# Reading an antibody interface on the NOD1 CARD

The starting design is an antibody Fv that lies across the CARD domain of mouse nucleotide-binding oligomerization domain-containing protein 1 (NOD1), touching it with both chains.

Target sequence: GCHSHIKLLKINREHLVTNIRNTQCLVDNLLENGYFSAEDAEIVCACPTKPDKVRKILDLVQSKGEEVSEFFLYVLQQLEDAYVDLRLWLSEI

Starting design: VH: QVQLQQWGAGLLKPSETLSLTCAVYGGSFSNYDHSWIRQPPGKGLEWIGEILSSGITDYNPSLKSRVTMSVDTSKNQFSLKVSSVTAADTAVYFCARQDPVQPENIVWGKGTTVTVSS VL: QSVLTQPPSASGTPGQRVSISCSGSSSNIGSNSVWWYQQLPGTAPKLLIFFNKLRPSGVPDRFSGSKSGTSASLAISGLRSEDEADYYCAAYDSSTSSWVFGTGTKVTVL

Co-folded model of the target and the binder:
Amino acid sequence: GCHSHIKLLKINREHLVTNIRNTQCLVDNLLENGYFSAEDAEIVCACPTKPDKVRKILDLVQSKGEEVSEFFLYVLQQLEDAYVDLRLWLSEI
Amino acid sequence: QVQLQQWGAGLLKPSETLSLTCAVYGGSFSNYDHSWIRQPPGKGLEWIGEILSSGITDYNPSLKSRVTMSVDTSKNQFSLKVSSVTAADTAVYFCARQDPVQPENIVWGKGTTVTVSS
Amino acid sequence: QSVLTQPPSASGTPGQRVSISCSGSSSNIGSNSVWWYQQLPGTAPKLLIFFNKLRPSGVPDRFSGSKSGTSASLAISGLRSEDEADYYCAAYDSSTSSWVFGTGTKVTVL
Repeated sequence: GCHSHIKLLKINREHLVTNIRNTQCLVDNLLENGYFSAEDAEIVCACPTKPDKVRKILDLVQSKGEEVSEFFLYVLQQLEDAYVDLRLWLSEI
Repeated sequence: QVQLQQWGAGLLKPSETLSLTCAVYGGSFSNYDHSWIRQPPGKGLEWIGEILSSGITDYNPSLKSRVTMSVDTSKNQFSLKVSSVTAADTAVYFCARQDPVQPENIVWGKGTTVTVSS
Repeated sequence: QSVLTQPPSASGTPGQRVSISCSGSSSNIGSNSVWWYQQLPGTAPKLLIFFNKLRPSGVPDRFSGSKSGTSASLAISGLRSEDEADYYCAAYDSSTSSWVFGTGTKVTVL
């Protein structure tokens, strides 16, 4: 069957926009691990609101492919300040 | 600590069905991914398949027609069946449980040697 | 069908650096992360590297991974006798919806 992290992010976009609390840690992790460029980080930084920053992160992550989308979800779980317990959320969907 | 214990018939004749079971002890079963991997004598690892925490199953395309995996959540167990075995199915069979959100947390069983006689 | 290609063996003396290559395709390594496993004789595999270069807790930093294009590499610096083992790369293959392992590399410490 189809197991796609890109699709998971797309289906749950509004939930993620609403519930992601801290974008800077996410961007820092994506930069540090080579998934975002300095230009990507600047694009996110230029967004005026936290919801717009989350939307831009999701767009960039999805456009970069399945590996980056999977890593994004991994990082989200590691950063408690960024998001409420991902395991609980995944068990409900 | 989380441990996986596995069992099943170790000696089979050609055309029989291989049946192995793996039980999870000391940790959670629900919301984890469960998989089977085998290793023929002196050879490398071959992924057989997995049941994701969502219930989705994926099987190695070369084995898919002969493989069935199942879970019994009430017993914290998952199982593998391989039909119509031949000598090529002789291998050590490993079960594994992986955390889908912290995937570095993977636990393997000790392995079960299955021999298909000639 | 799909398999990742590794050299069958590699060797070094204690303290040296040994590198193991892993070659795949756009549908596996090119699109998905590379994982590395160590297998000591008679035991189940042990995860050394996930997401190309991250180490699980307890894995020494002398093990490092990298990926470029459709190829990956595991490096063992400061080689020790306990590193003598078989090493396997692995990646998900999106075209077949399956995990594929490398052919394996036996590392010998001389």

Every verdict on binding comes from a predicted score, and the structures too are computed rather than measured. Numbering is sequential along each chain. Binder residues are marked VH or VL, and unmarked residues belong to the target.

VL Phe50 and VL Phe51 cover a helical patch formed by Glu70, Phe71 and Tyr74, while VL Asn52 and VL Lys67 engage Glu67. VH Val101 rests against Gln77, Leu86 and Arg87, and VH Asp99 forms a salt bridge with Arg87. CDR-H2 meets the target's N-terminus.

## The helical patch and its surroundings

Q: What does mutating VL Phe51 to Leu do?

A: This design outperforms the start in silico and is carried forward. Leucine keeps the ring's contacts with Glu70, Phe71 and Tyr74, and VH Gln102 gains a hydrogen bond to Arg87. A less bulky hydrophobe may let the Fv settle more comfortably.

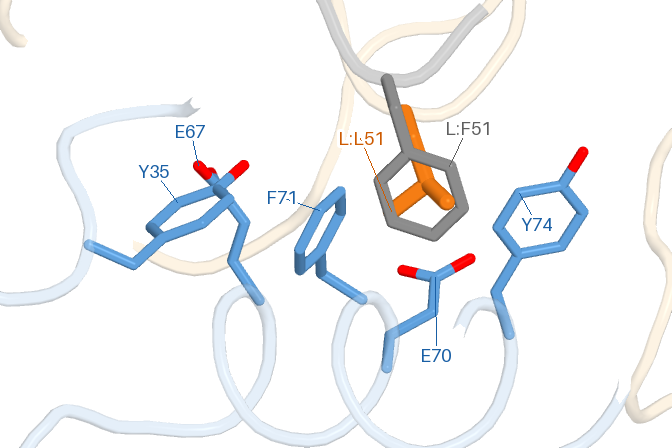
VL Phe51 to Leu beside Glu70, Phe71 and Tyr74, with the old side chain gray, the new one orange and target residues blue. Only one of the repeated predictions is pictured each time, with dashes for its possible hydrogen bonds; the discussion ignores those that don't recur across predictions.

Q: What about VH Asp33 to Ile with VH Asp99 to Ser?

A: The pair is superior by the score, and both are kept. VH residue 33 only grazes the target either way, and VH Ser99 gives up the Arg87 salt bridge, but VH Pro100 gains a backbone hydrogen bond to His5 and contact with Leu8. Shedding two charges may help CDR-H3 reseat, though neither mutation can be credited alone.

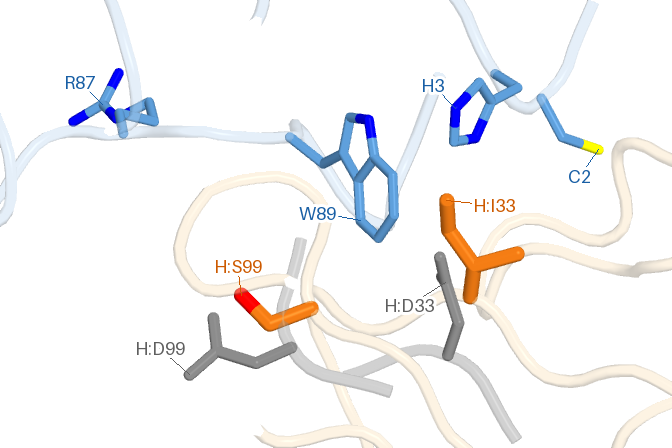
VH Asp33 to Ile and VH Asp99 to Ser, with Cys2, His3 and Arg87.

Q: How does VL Leu51 to His fare?

A: It underperforms the best design so far in silico. Histidine forms hydrogen bonds to Tyr35 and Glu70 but leaves Tyr74, suggesting that nonpolar packing is worth more here.

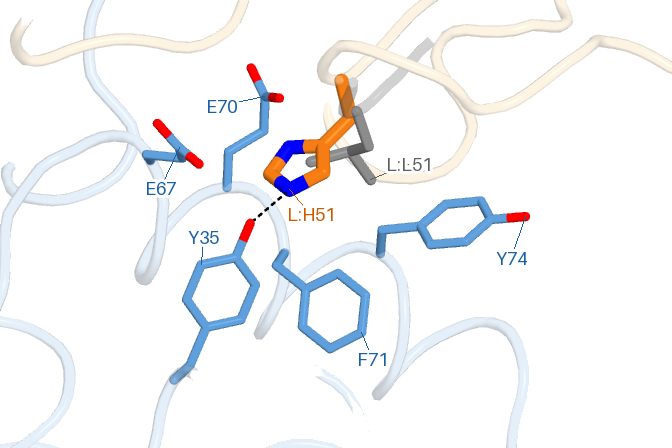
VL Leu51 to His near Tyr35, Glu70 and Tyr74.

Q: And VL Leu51 to Ser?

A: The design is far inferior by the score. No reliable placement on the target emerges, so new contacts cannot be read. Serine is probably too small and polar to replace leucine against Phe71 and Tyr74.

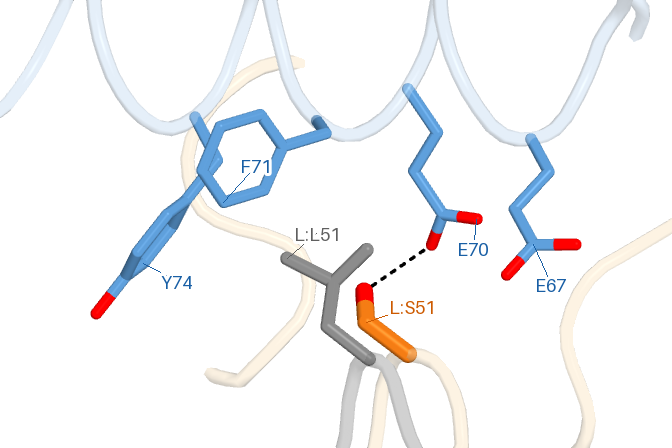
VL Leu51 to Ser, with Glu70, Phe71 and Tyr74.

Q: What follows from VH Leu52 to Met plus VL Asn52 to Trp?

A: Together they underperform by a wide margin in silico. Methionine exchanges Cys2 for His3 and Ile93, while tryptophan preserves a hydrogen bond to Glu67. VH Asp58 loses its bond to the Cys2 backbone, which may contribute, but the blame cannot be divided.

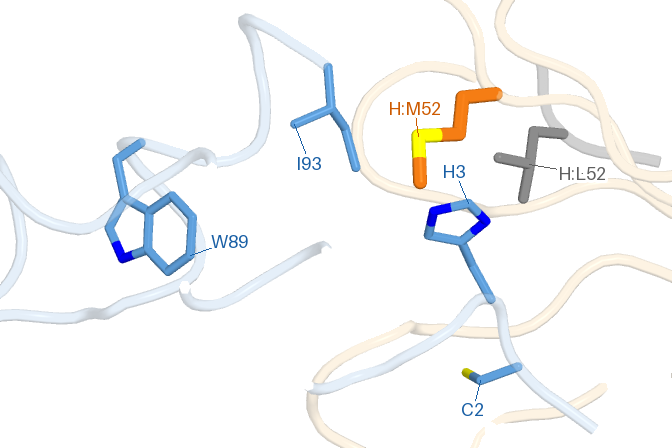
VH Leu52 to Met near Cys2, His3 and Ile93.

Q: How do VH Val101 to Met and VL Lys53 to Thr compare?

A: By the score, this design is inferior. Methionine adds Leu86 to valine's contacts with Leu73 and Gln77, but threonine drops lysine's hydrogen bond to Asn33. That loss may outweigh the added packing.

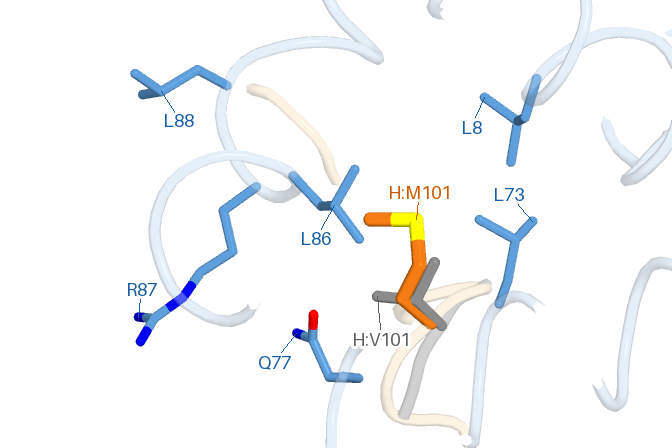
VH Val101 to Met beside Leu73, Gln77 and Leu86.

## The VH loops and the target's two ends

Q: What happens with VH Leu52 to Tyr and VH Ile56 to Phe?

A: They tie with the best design so far in silico and, like all ties here, are not kept. Both rings touch Cys2 and reach Ser91, but VH Asp58 loses its hydrogen bond to Cys2, perhaps cancelling the gain.

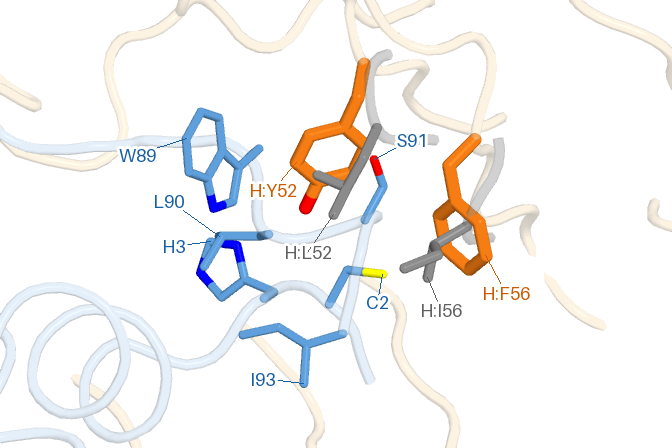
VH Leu52 to Tyr and VH Ile56 to Phe, with Cys2, Leu90 and Ser91.

Q: Where does VH Asn31 to Phe lead?

A: The score is essentially unchanged. Asparagine only brushes Trp89, whereas phenylalanine lies against Trp89 and Ile93. Extra hydrophobic contact at this edge appears to count for little.

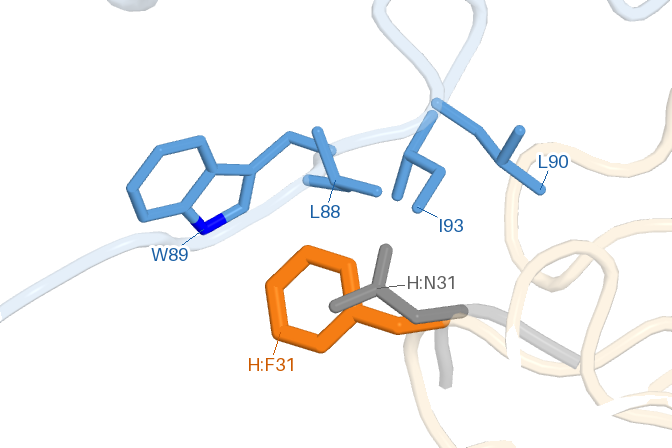
VH Asn31 to Phe near Trp89 and Ile93.

Q: What comes of VH Leu52 to Asn with VL Leu54 to Tyr?

A: The design probably underperforms in silico. Asparagine keeps little of leucine's contact with Cys2, and tyrosine trades Tyr74 for Phe71 and a hydrogen bond to Asn33. Lost nonpolar packing at either site could be responsible.

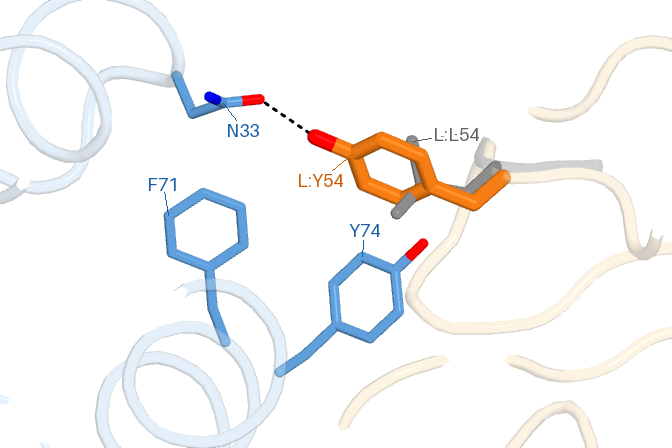
VL Leu54 to Tyr beside Asn33, Phe71 and Tyr74.

Q: What is the effect of VH Pro100 to Phe?

A: It comes out about level by the score. The backbone hydrogen bond to His5 and the Leu8 contact persist, and the ring adds Cys2 and Ile93 without evident benefit.

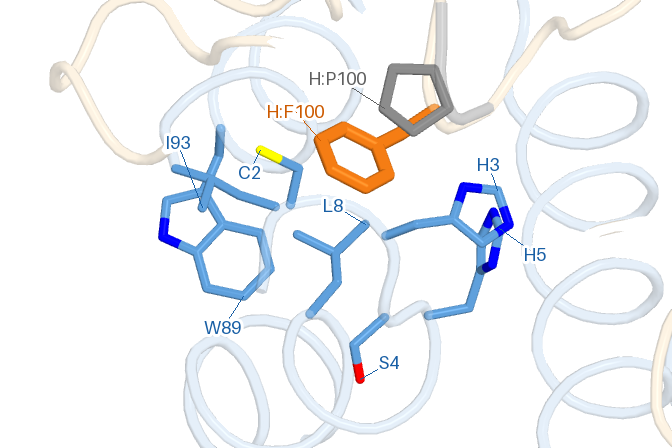
VH Pro100 to Phe among Cys2, His5, Leu8 and Ile93.

Q: How about VH Leu52 to Ile with VH Ile56 to Tyr?

A: In silico, the pair roughly matches the best design so far. Isoleucine retains Cys2 and adds Trp89, and tyrosine turns a glancing contact into packing against Gly1, Cys2 and Glu92. The contacts do not explain the lack of gain.

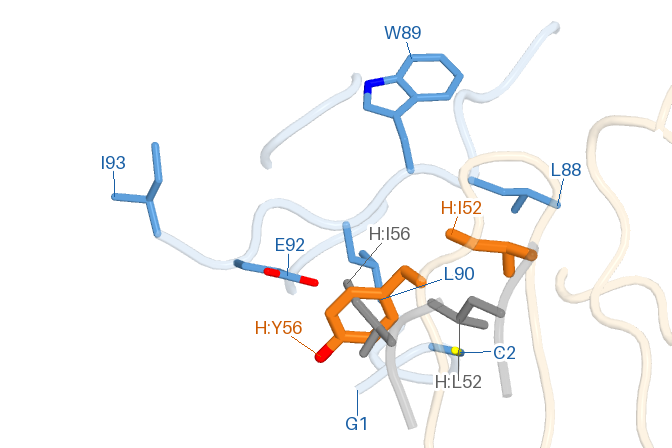
VH Leu52 to Ile and VH Ile56 to Tyr, with Gly1, Cys2, Trp89 and Glu92.

Q: What does VH Pro100 to Tyr do?

A: This design is slightly superior by the score and becomes the best design so far. Tyrosine keeps proline's contacts, adds packing against His5 and Ile93, and hydrogen-bonds to the Cys2 backbone. Since phenylalanine only ties, the hydroxyl plausibly supplies the small advantage.

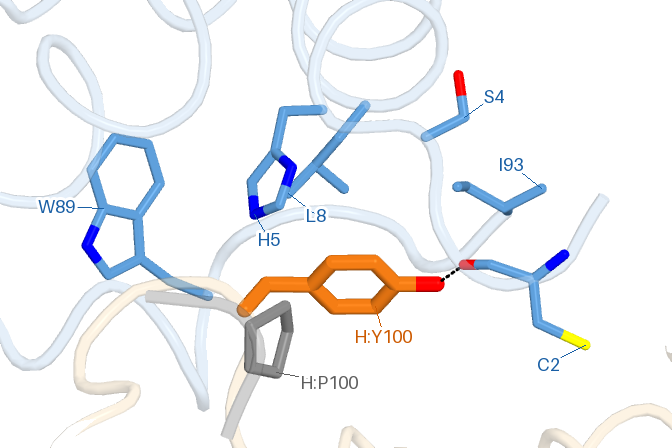
VH Pro100 to Tyr among Cys2, His5, Leu8 and Ile93.

## Across the rim and core

Q: How does VH Ser53 to Gln fare?

A: It performs about the same in silico. The longer side chain rests on Glu92, which serine only skims, but this loop contact seems to matter little.

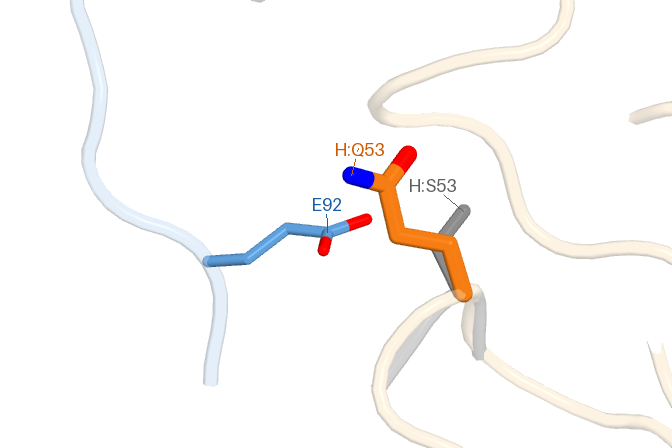
VH Ser53 to Gln beside Glu92.

Q: What happens on mutating VL Leu51 to Ala?

A: The design underperforms heavily in silico. Alanine holds no stable contact with Glu70, Phe71 or Tyr74. Being nonpolar is apparently not enough without the length to reach them.

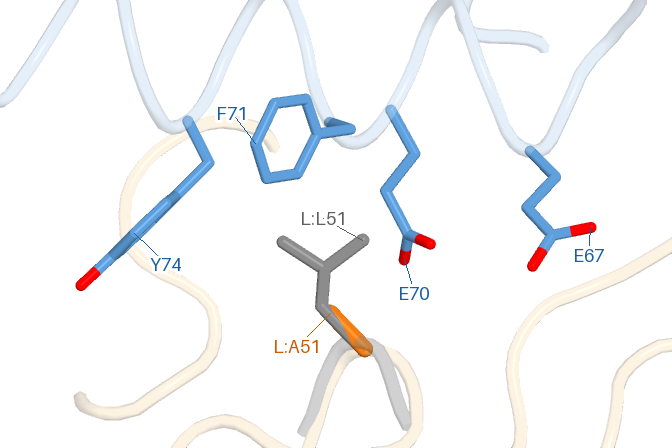
VL Leu51 to Ala, with Glu70, Phe71 and Tyr74.

Q: And VH Ile33 to Lys?

A: Lysine proves inferior by the score. It hydrogen-bonds to His3 where isoleucine merely grazes Cys2, yet VH Asn31 loses its hold on Arg87. That shift, or the cost of partly burying a charge, may exceed the bond's value.

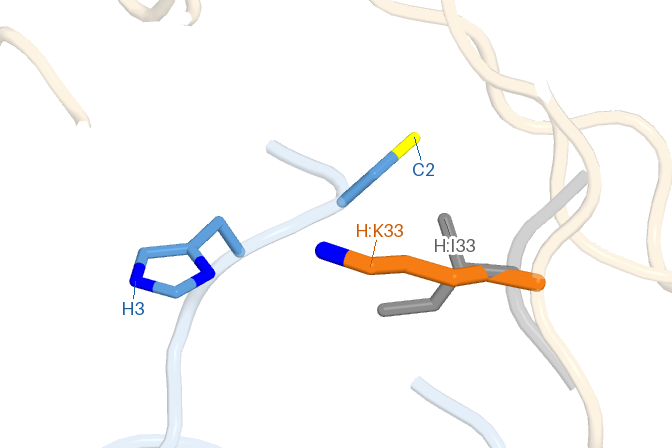
VH Ile33 to Lys near Cys2 and His3.

Q: What about VH Ile56 to Met?

A: The result is a tie in silico. Methionine keeps Ile93 and adds Cys2, in keeping with a position that seems to accept various bulky side chains.

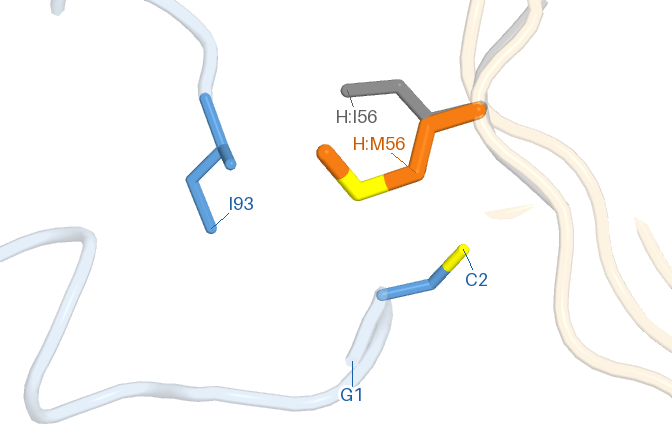
VH Ile56 to Met near Gly1, Cys2 and Ile93.

Q: What follows from VH Asn31 to Lys with VH Val101 to Leu?

A: The score hardly moves. Lysine switches a hydrogen bond from the backbone of Arg87 to that of Leu90 and leaves Glu92. Leucine covers the same residues as valine, so this looks like an even exchange.

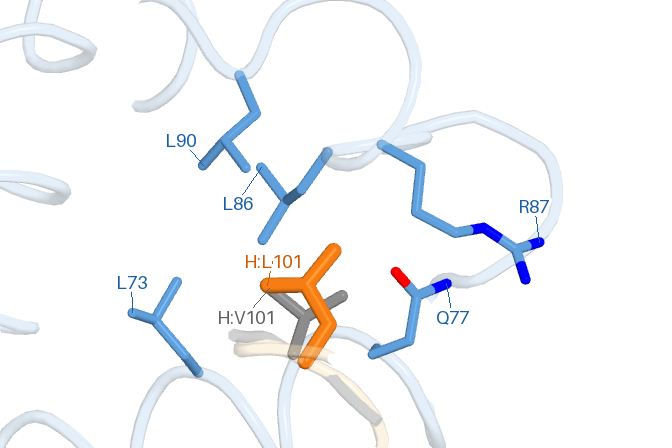
VH Val101 to Leu beside Leu73, Gln77, Leu86 and Arg87.

Q: How do VH Tyr100 to Phe and VL Asn32 to Ile compare?

A: They underperform the best design so far in silico. Phenylalanine loses the Cys2 hydrogen bond and the Ile93 contact, while isoleucine settles against Glu66, which asparagine scarcely reaches. This fits a useful hydroxyl, although placing a hydrophobe beside an acid may also cost something.

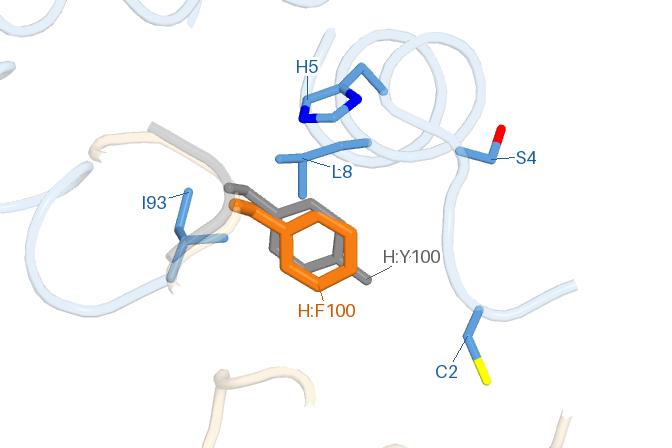
VH Tyr100 to Phe among Cys2, His5, Leu8 and Ile93.

Q: What comes of VH Asp58 to Lys with VL Ser33 to Asn?

A: By the score, the design is far inferior, and its position on the target is too uncertain to interpret. Beforehand, VH Asp58 hydrogen-bonds to the Cys2 backbone and VL Ser33 to Glu70. The charge reversal or the larger amide could each disturb a polar anchor.

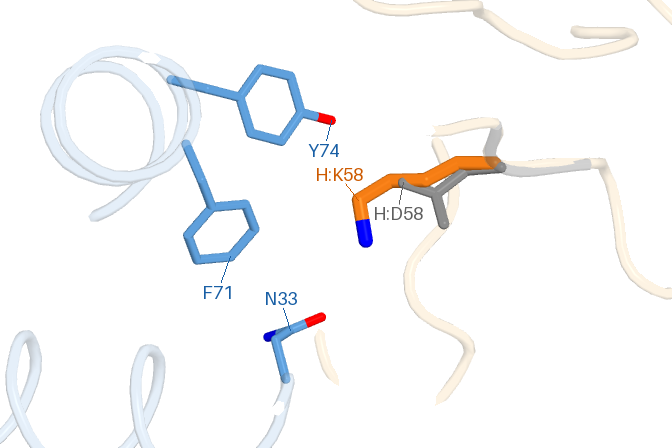
VH Asp58 to Lys, with the old binder overlaid on the new pose and Asn33, Phe71 and Tyr74 drawn.

## The whole interface

The best design overall carries VL Phe51 to Leu, VH Asp33 to Ile, VH Asp99 to Ser and VH Pro100 to Tyr. It far outperforms the start in silico, and its interface is predicted with confidence.

Final design: VH: QVQLQQWGAGLLKPSETLSLTCAVYGGSFSNYIHSWIRQPPGKGLEWIGEILSSGITDYNPSLKSRVTMSVDTSKNQFSLKVSSVTAADTAVYFCARQSYVQPENIVWGKGTTVTVSS VL: QSVLTQPPSASGTPGQRVSISCSGSSSNIGSNSVWWYQQLPGTAPKLLIFLNKLRPSGVPDRFSGSKSGTSASLAISGLRSEDEADYYCAAYDSSTSSWVFGTGTKVTVL

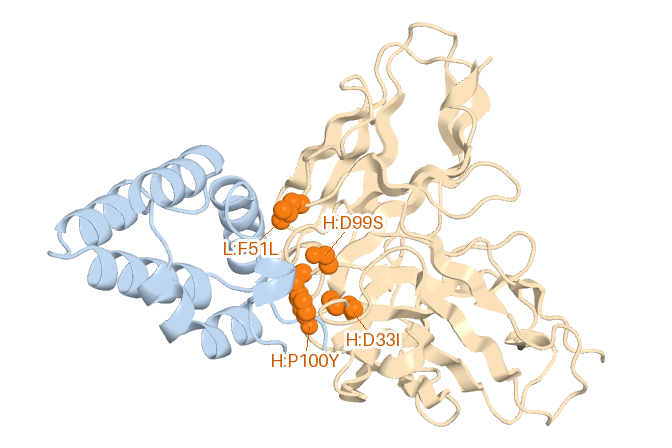
The final complex, with the target pale blue, the binder pale orange and side chains that differ from the start as orange spheres.

On the helical patch of Glu70, Phe71 and Tyr74, the predictions favor a medium-sized hydrophobe, VL Leu51, flanked by VL Phe50 and VL Leu54. Polar contacts surround it: VL Ser33 with Glu70, VL Asn52 and VL Lys67 with Glu67, and VL Lys53 with Asn33.

On the VH side, they favor an aliphatic residue at VH 101 against Leu73 and Leu86, the uncharged pair of VH Ile33 and VH Ser99, and, slightly, tyrosine at VH 100 to combine packing with a bond to the Cys2 backbone. Extra bulk at VH 31, 53 and 56 brings no predicted gain.

The predictions argue against small or polar residues at VL 51, lysine at VH 33, and replacing VH Asp58 and VL Ser33 together. They also disfavor the tested pairs containing VL Trp52 or VL Thr53, so the polar contacts around the hydrophobic patch are best preserved.